# Tuning a minibinder against a LytTR domain

The surface this binder covered was mostly beta strand and loop, with exposed aromatic side chains among polar and charged ones. It belonged to the target, a LytTR family DNA-binding domain-containing protein from Paenibacillus validus. All structures and outcomes here came from computer prediction, and none was measured.

Target sequence: GAAPAAAEGVKTLASSIKPKLLIDDGSRMIVVEPMKVGFAVKEEKLTQIHMADGQVHATRQTLQELEEKLTGYSFFRPHRSYLVNVEFIDEIEPWFNGAYNVILKDAKRSRIPLSRVAAKELIKRLQGGVAGLRPSFV

Starting binder, 66 residues: MTDEEQLALFRRIIEEALEKTAGGGEEDFLDELQHRAVRQGIDPAVDPEAHRLAQEAIERVRRAQQ

A model of the two together, with the target as the first chain:
């Protein structure tokens, strides 16, 4: 069967228009480019969306809602309270007991926790799209 | 912030994380502690005393789960 390939092709065509991210801050909808988002963090009742340039937008939208709207961009959950733009990851430094922090190349050099559970998956993603490329020369 | 002030703050966030994640496991505790350290703008990971305090707290959580 070619059903998975056909379904993937159809989905890719249907999503060729790249959506903007709409942030509801309680008084207006703010339109941002997803590639300019550095990370988001859940704080009690609100999510703080940190732009790469240092601007911050607060919203009642959840990290899950944001993650769903950012399908097609390279975002990752490094920790239960965070969502990070993988394109802005600069360094991964060790922390206690097998956990890490990531350092972003945003304007503030933001430090983001990376749980030891999430670290294995993130490192796999950063090592590239091996699953998307199947070289035949092995 | 001085090293002593960072350690005092780290002791406080350990206690807060232990309380918040009581009844949970080591992963819940470590995640909460890490989040609080980042929120407070401290990086105690290179401090040997901070390592000892964190490891002691982790061992206490492990024993509570046994």
């Amino acid at each position: 069967g070619a059903a998975p390939a056909a379904a993937e092709g159809v989905k890719t065509l249907a999503s060729s228009i790249k959506p903007k991210l709409l942030i509801d801050d309680g008084s207006r909808m703010i339109v941002v480019e997803p590639m300019k988002v550095g990370f988001a963090v859940k704080e009690e009742k609100l999510t703080q969306i940190h732009m790469a340039d240092g601007q911050v937008h607060a919203t009642r939208q959840t990290l899950q809602e944001l993650e769903e709207k950012l399908t097609g961009y390279s975002f990752f959950r490094p920790h239960r309270s965070y969502l990070v733009n993988v394109e802005f990851i600069d360094e991964i430094e060790p922390w206690f007991n097998g956990a890490y922090n990531v350092i972003l190349k945003d304007a503030k050099r933001s430090r983001i926790p990376l749980s030891r559970v999430a670290a294995k998956e993130l490192i796999k993603r950063l090592q590239g799209g091996v699953a998307g490329l199947r070289p035949s020369f092995v | 912030m001085t090293d002593e002030e960072q350690l005092a703050l780290f002791r406080r966030i350990i206690e807060e994380a232990l309380e918040k994640t009581a009844g949970g496991g080591e992963e819940d505790f470590l995640d909460e502690l890490q989040h609080r350290a980042v929120r407070q703008g401290i990086d105690p990971a290179v401090d040997p005393e901070a390592h000892r305090l964190a490891q002691e707290a982790i061992e206490r959580v492990r024993r509570a789960q046994q």

The binder's second helix lay across the target's His79, Arg80, Tyr82 and Pro113, while the following loop and third helix met the target's Trp95 and Phe96. Each mutant made one change to the current lead, the best design up to that point, beginning with the starting binder.

## 1. E27I

The binder's Glu27, in the second helix, packed against the target's Arg116 and formed a salt bridge with it. With E27I in place, predicted binding was worse. Isoleucine found no steady partner, and the binder's neighboring Glu26 also lost its bridge to Arg116, suggesting that charge mattered here.

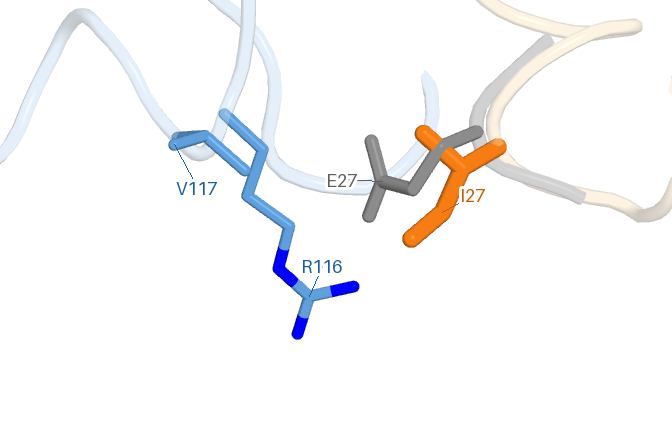
E27I by the target's Arg116 and Val117, with the old side chain gray, the new one orange and target residues blue. Dashes in these pictures mark polar contacts in a single prediction; a bond that most other predictions lack is treated as absent in the text.

## 2. E27V

Consider E27V, which swapped the same Arg116 partner for a smaller hydrophobic residue. It tended to worsen modelled binding. Valine made no lasting contact, and the binder's Glu26 let go of the target's Arg116 and Asn97. Like isoleucine, valine had no charge to offer the arginine.

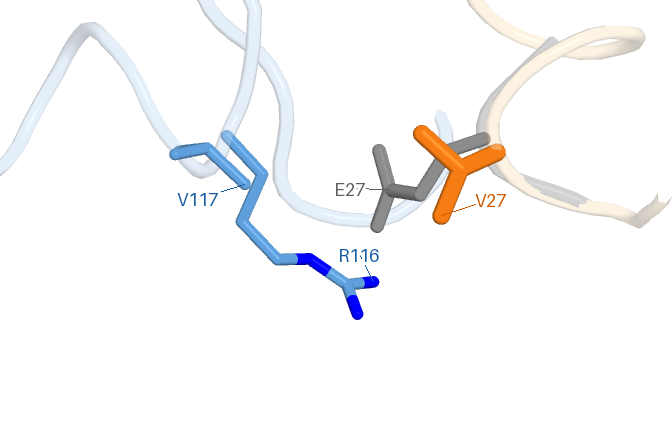
E27V by the target's Arg116 and Val117.

## 3. Q34M

The binder's Gln34, midway along the second helix, packed on the target's Trp95 and Pro113 and hydrogen-bonded to Asn101 and the Tyr100 backbone. Q34M was likely a large setback for predicted binding. Methionine added packing on the target's Ala99 and Leu114 but lost the hydrogen bonds, which the extra hydrophobic contact apparently could not replace.

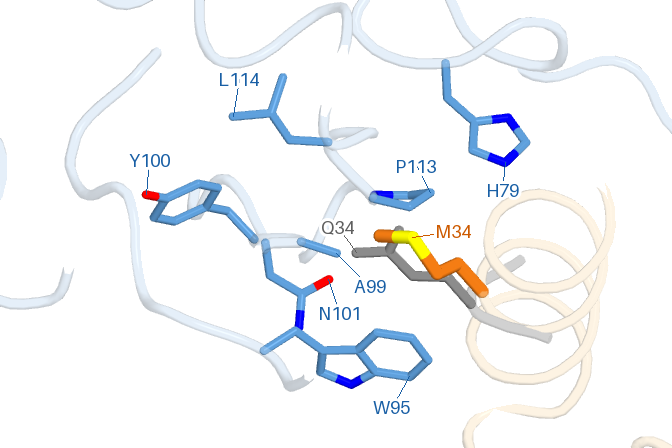
Q34M among target residues including Trp95, Tyr100, Asn101 and Pro113.

## 4. Q34H

Q34H put a polar ring into that same spot between the target's Trp95, Asn101 and Pro113. On this prediction it made binding stronger, and the mutant became the current lead. Histidine kept the packing and the Asn101 hydrogen bond, though not the bond to Tyr100 in this model. Its rigid ring may have fitted better than flexible glutamine while still satisfying a polar partner.

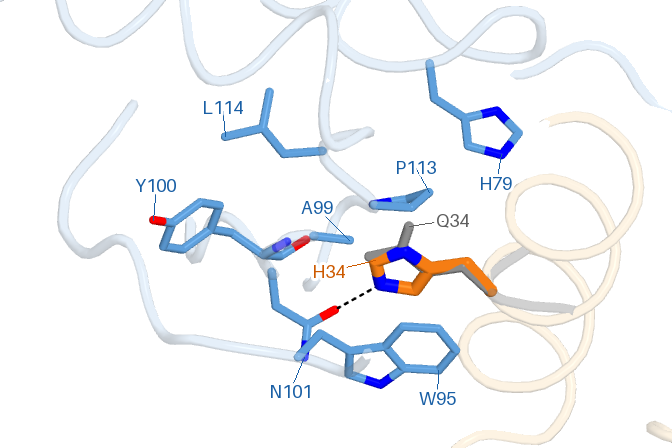
Q34H among target residues including Trp95, Asn101 and Pro113.

## 5. L30I

The binder's Leu30, a turn earlier in the helix, rested on the target's Asn97. With L30I, the binder was predicted to bind worse. Isoleucine only grazed Asn97 and Trp95, and the binder's Leu33 slipped off Trp95. Branching close to the backbone may have spoiled the fit.

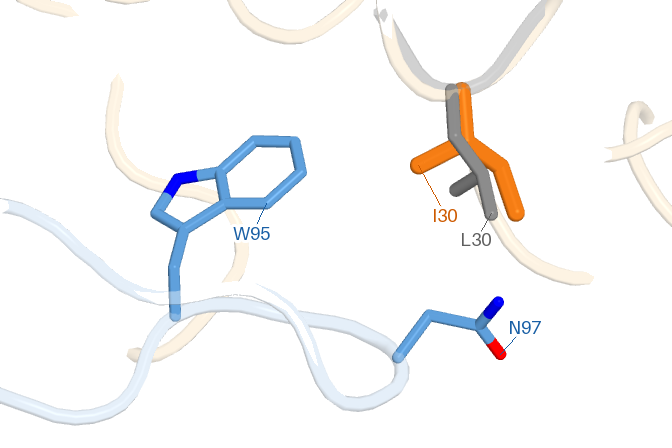
L30I by the target's Trp95 and Asn97.

## 6. H34D

Next came H34D, at the histidine that packed on the target's Trp95 and Pro113 and bonded to Asn101. It worsened modelled binding sharply. Aspartate held only Trp95. It was probably too short to span the site, and its charge costly to bury.

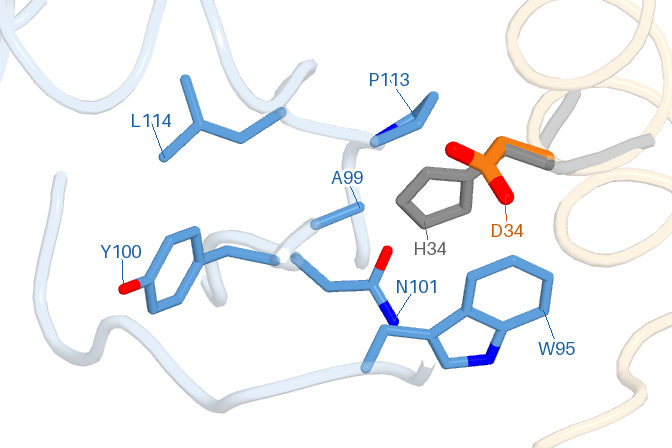
H34D among target residues including Trp95, Asn101 and Pro113.

## 7. L30V

L30V shortened the binder's leucine resting on the target's Asn97. The prediction marked it as a likely setback. Valine still packed on Asn97, but the binder's Leu33 again left the target's Trp95. Touching Asn97 was apparently insufficient without leucine's shape.

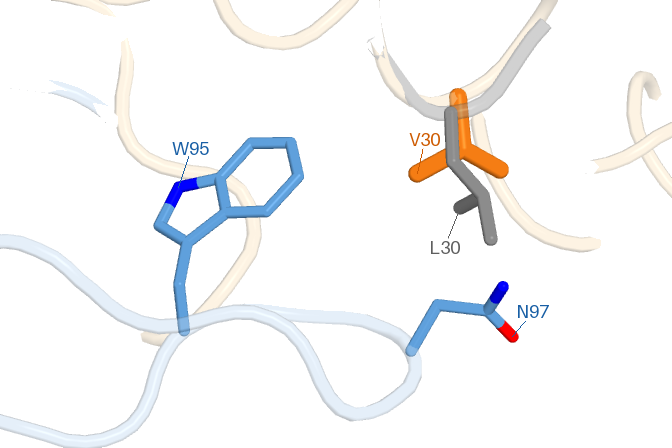
L30V by the target's Trp95 and Asn97.

## 8. E26A

In the current lead, the binder's Glu26, early in the second helix, hydrogen-bonded to the target's Asn97. By this prediction, E26A would make binding weaker. Alanine kept no steady contact, so the cost plausibly came from losing a polar anchor at that end of the helix.

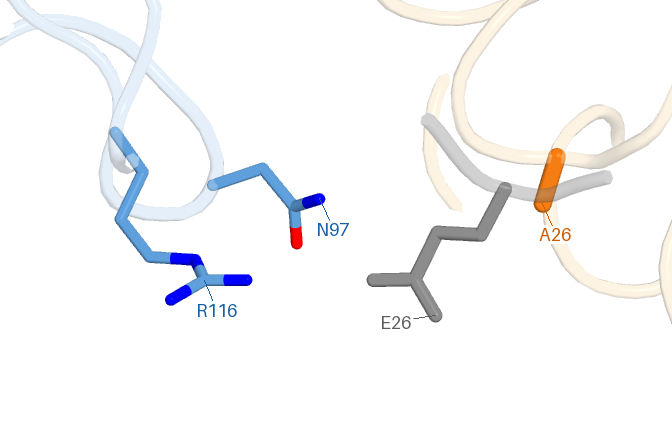
E26A by the target's Asn97 and Arg116.

## 9. H34Y

H34Y placed a larger ring where the binder's histidine met the target's Trp95, Asn101 and Pro113. With it, predicted binding was far worse. The binder could not be placed reliably, leaving no contacts to interpret, though tyrosine may simply have been too big.

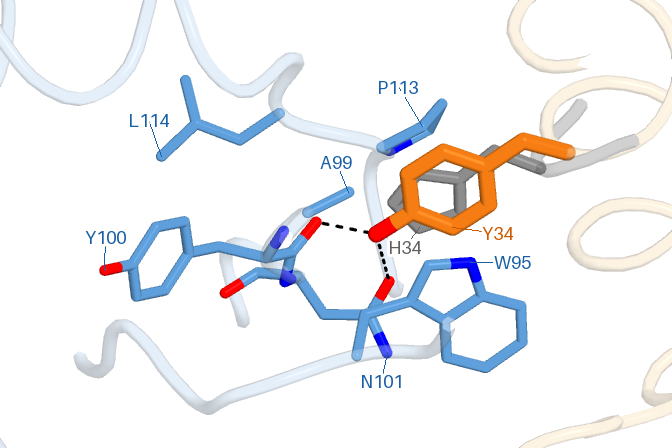
H34Y with target residues including Trp95, Asn101 and Pro113.

## 10. L33M

Take L33M, at a second-helix leucine that packed on the target's Trp95. It tended to leave modelled binding alone, and the current lead stayed. Methionine only brushed Trp95 and Phe96, but the binder's Ala37 and Pro44 gained contact with Trp95, perhaps compensating.

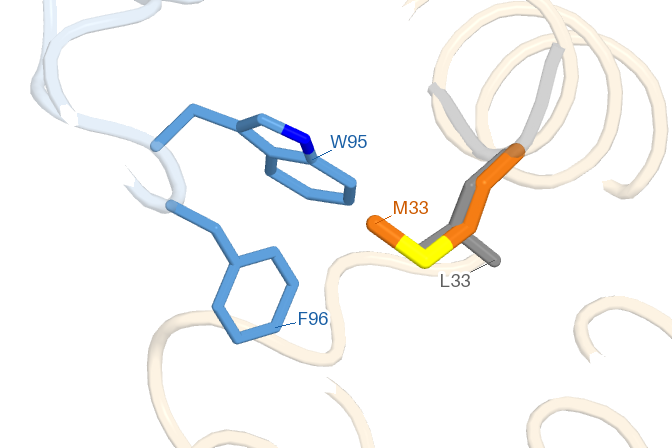
L33M by the target's Trp95 and Phe96.

## 11. R62L

The binder's Arg62, late in the third helix, had only glancing contact with the target's Asn97. R62L was likely a wash for predicted binding and was not kept. Leucine made no steady contact, so this position seemed peripheral.

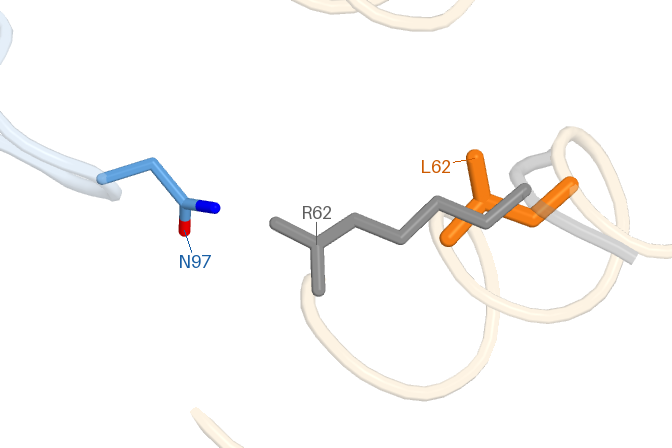
R62L by the target's Asn97.

## 12. A50D

The binder's Ala50, in the third helix, packed on the target's Phe96. A50D was computed to make binding weaker. Aspartate lost that contact, and neighboring packing shifted. A charged group was probably a poor companion for the phenyl ring.

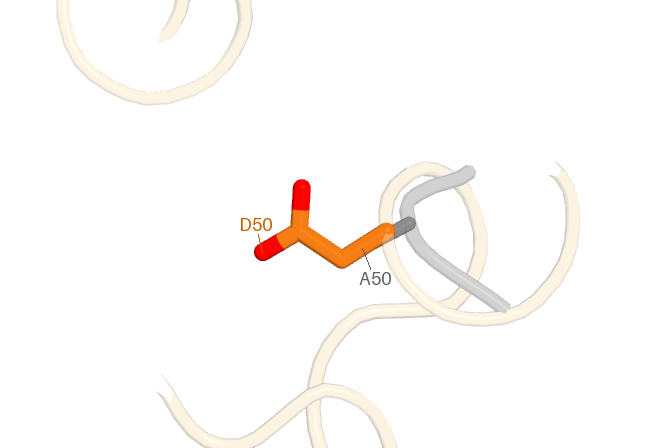
A50D, with the old binder laid onto the new pose and no target residue near enough to draw.

## 13. L30S

L30S put a small polar residue where the binder's Leu30 lay on the target's Asn97. The resulting binder was expected to bind worse. Serine hardly reached Asn97, and the binder's Leu33 lost the target's Trp95, as with isoleucine and valine. All three results suggested that leucine helped seat the helix.

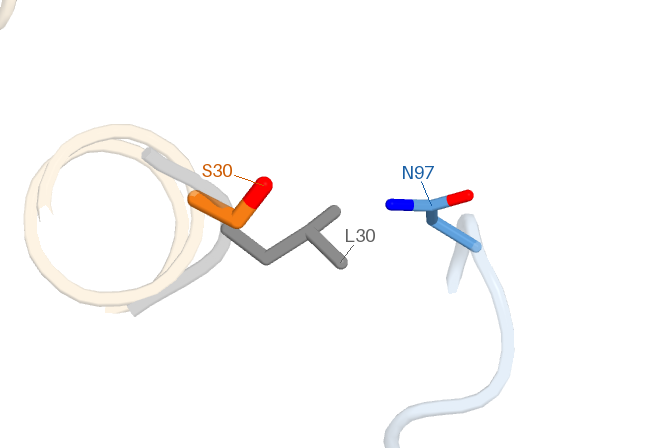
L30S by the target's Asn97.

## 14. R39F

Consider R39F, late in the second helix, where the binder's arginine formed a salt bridge with the target's Glu43. It tended to worsen predicted binding. Phenylalanine only skimmed the target's Glu43 and Tyr82, apparently giving up a charge pair for little packing.

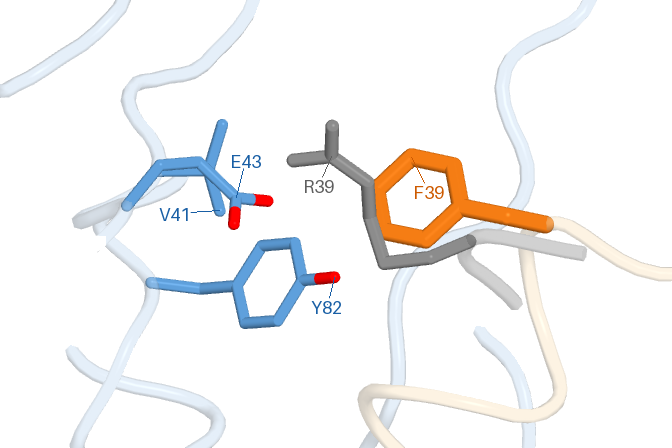
R39F by the target's Val41, Glu43 and Tyr82.

## 15. P44W

The binder's Pro44, in the loop after the second helix, packed on the target's Phe96. P44W was a likely setback in the model. Despite its size, tryptophan found no stable contact. Proline's rigidity may have helped shape the loop.

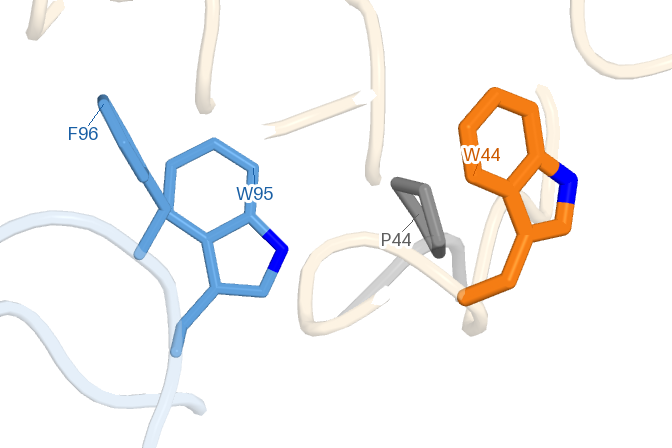
P44W by the target's Trp95 and Phe96.

## 16. D43N

The binder's Asp43, in the same loop, packed and formed a salt bridge with the target's Arg111, but also sat near the negatively charged Glu93. On this prediction, D43N would make binding stronger. It became the current lead, carrying His34 along.

Asparagine gave up Arg111, hydrogen-bonded to the target's Pro94 backbone and packed on Trp95. The binder's Ile42 also gained a backbone hydrogen bond to Trp95. Removing the repulsion and adding a hydrogen-bond donor probably let the loop settle against the strand, outweighing the lost bridge.

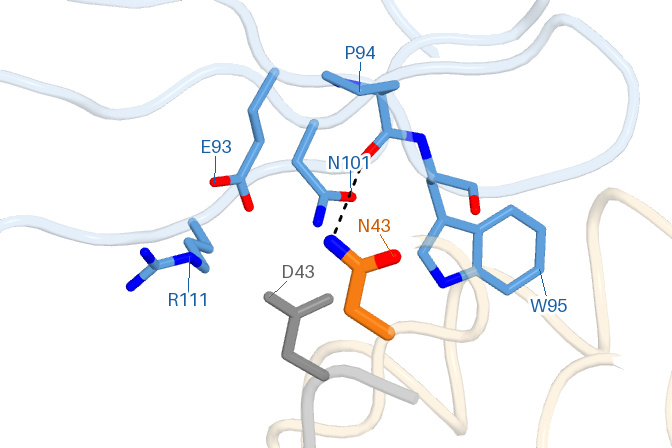
D43N by target residues including Glu93, Pro94, Trp95 and Arg111.

## 17. A45I

The binder's Ala45, also in the loop, packed on the target's Pro94 and Trp95 and shared a backbone hydrogen bond with Trp95. With A45I, predicted binding was worse. Isoleucine kept the packing but lost that bond, and the binder's distant Glu26 and Leu30 lost contacts too. The extra bulk may have nudged the whole binder.

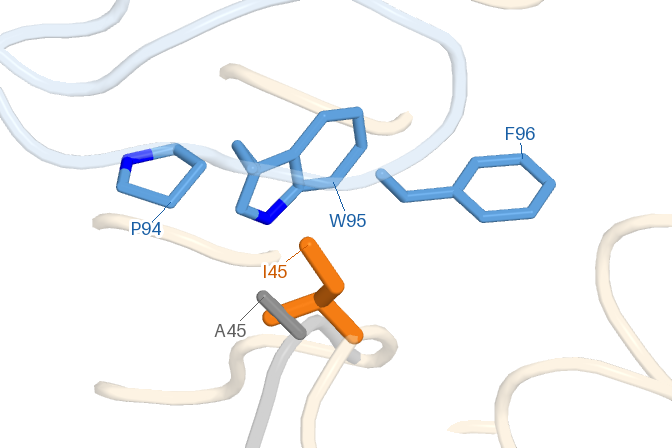
A45I by the target's Pro94, Trp95 and Phe96.

## 18. L33V

Then came L33V, trimming the binder's leucine on the target's Trp95. It left modelled binding about the same and was not carried forward. Valine still packed on Trp95. Together with methionine, it suggested that this position accepted hydrophobic side chains of several shapes.

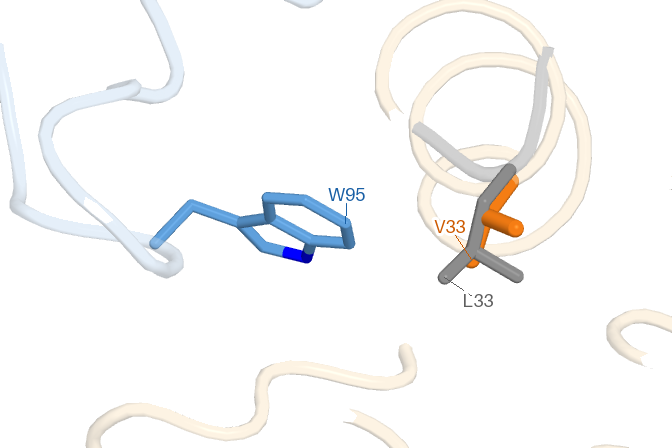
L33V by the target's Trp95.

## 19. A54I

The binder's Ala54, in the third helix, packed on the target's Phe96. A54I was predicted to be a setback. Isoleucine touched both Phe96 and Trp95, but the binder's Glu26 lost the target's Asn97 and Arg116, and Leu30 lost Asn97. As with A45I, added bulk seemed to disturb contacts farther away.

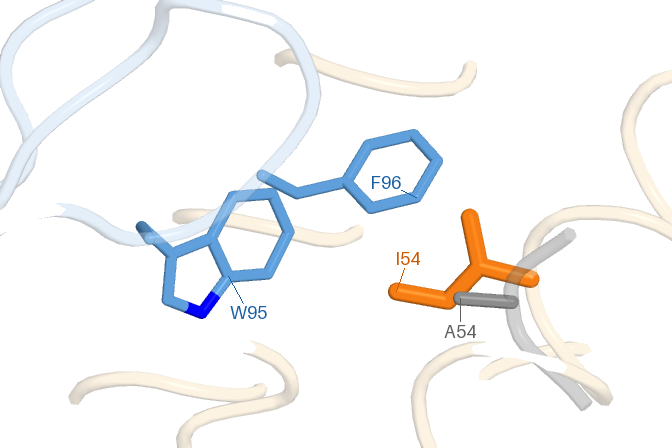
A54I by the target's Trp95 and Phe96.

## What this target wants

The best design overall combined Q34H and D43N. It was predicted to bind far better than the starting binder, with a confidently modelled interface in which His34 also reached the target's Tyr100 backbone.

Final binder: MTDEEQLALFRRIIEEALEKTAGGGEEDFLDELHHRAVRQGINPAVDPEAHRLAQEAIERVRRAQQ

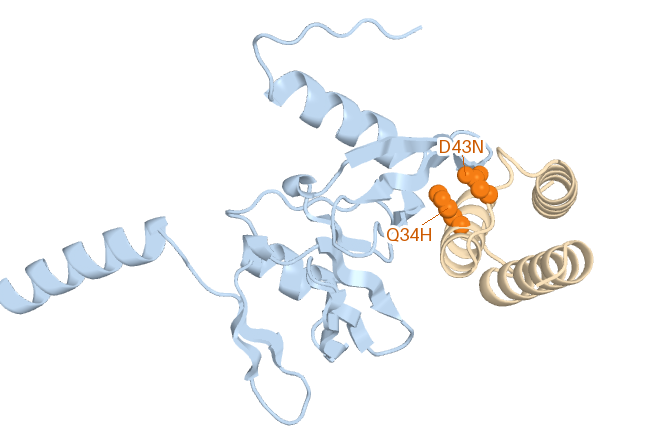
The final complex, with the target pale blue, the binder pale orange and the changed side chains, His34 and Asn43, as orange spheres.

The predictions favored a close fit around the target's Trp95 and Phe96. Binder position 34 was the most sensitive, preferring histidine, which could both pack and hydrogen-bond to the target's Asn101. Methionine, aspartate and tyrosine were heavily penalized there. In the binder's loop, the models preferred neutral Asn43 against the target's Pro94 backbone, followed by rigid Pro44 and small Ala45. They also favored leucine at binder position 30 and alanines at 50 and 54, while 33 tolerated other hydrophobic residues and 62 seemed to matter little.

Around that core, the predictions favored complementary charges: the binder's Glu26 and Glu27 facing the target's Arg116, and the binder's Arg39 facing the target's Glu43. They argued against trading those charges for hydrophobic side chains, placing an acid near the target's Glu93 or Phe96, or adding bulk where an alanine already fitted.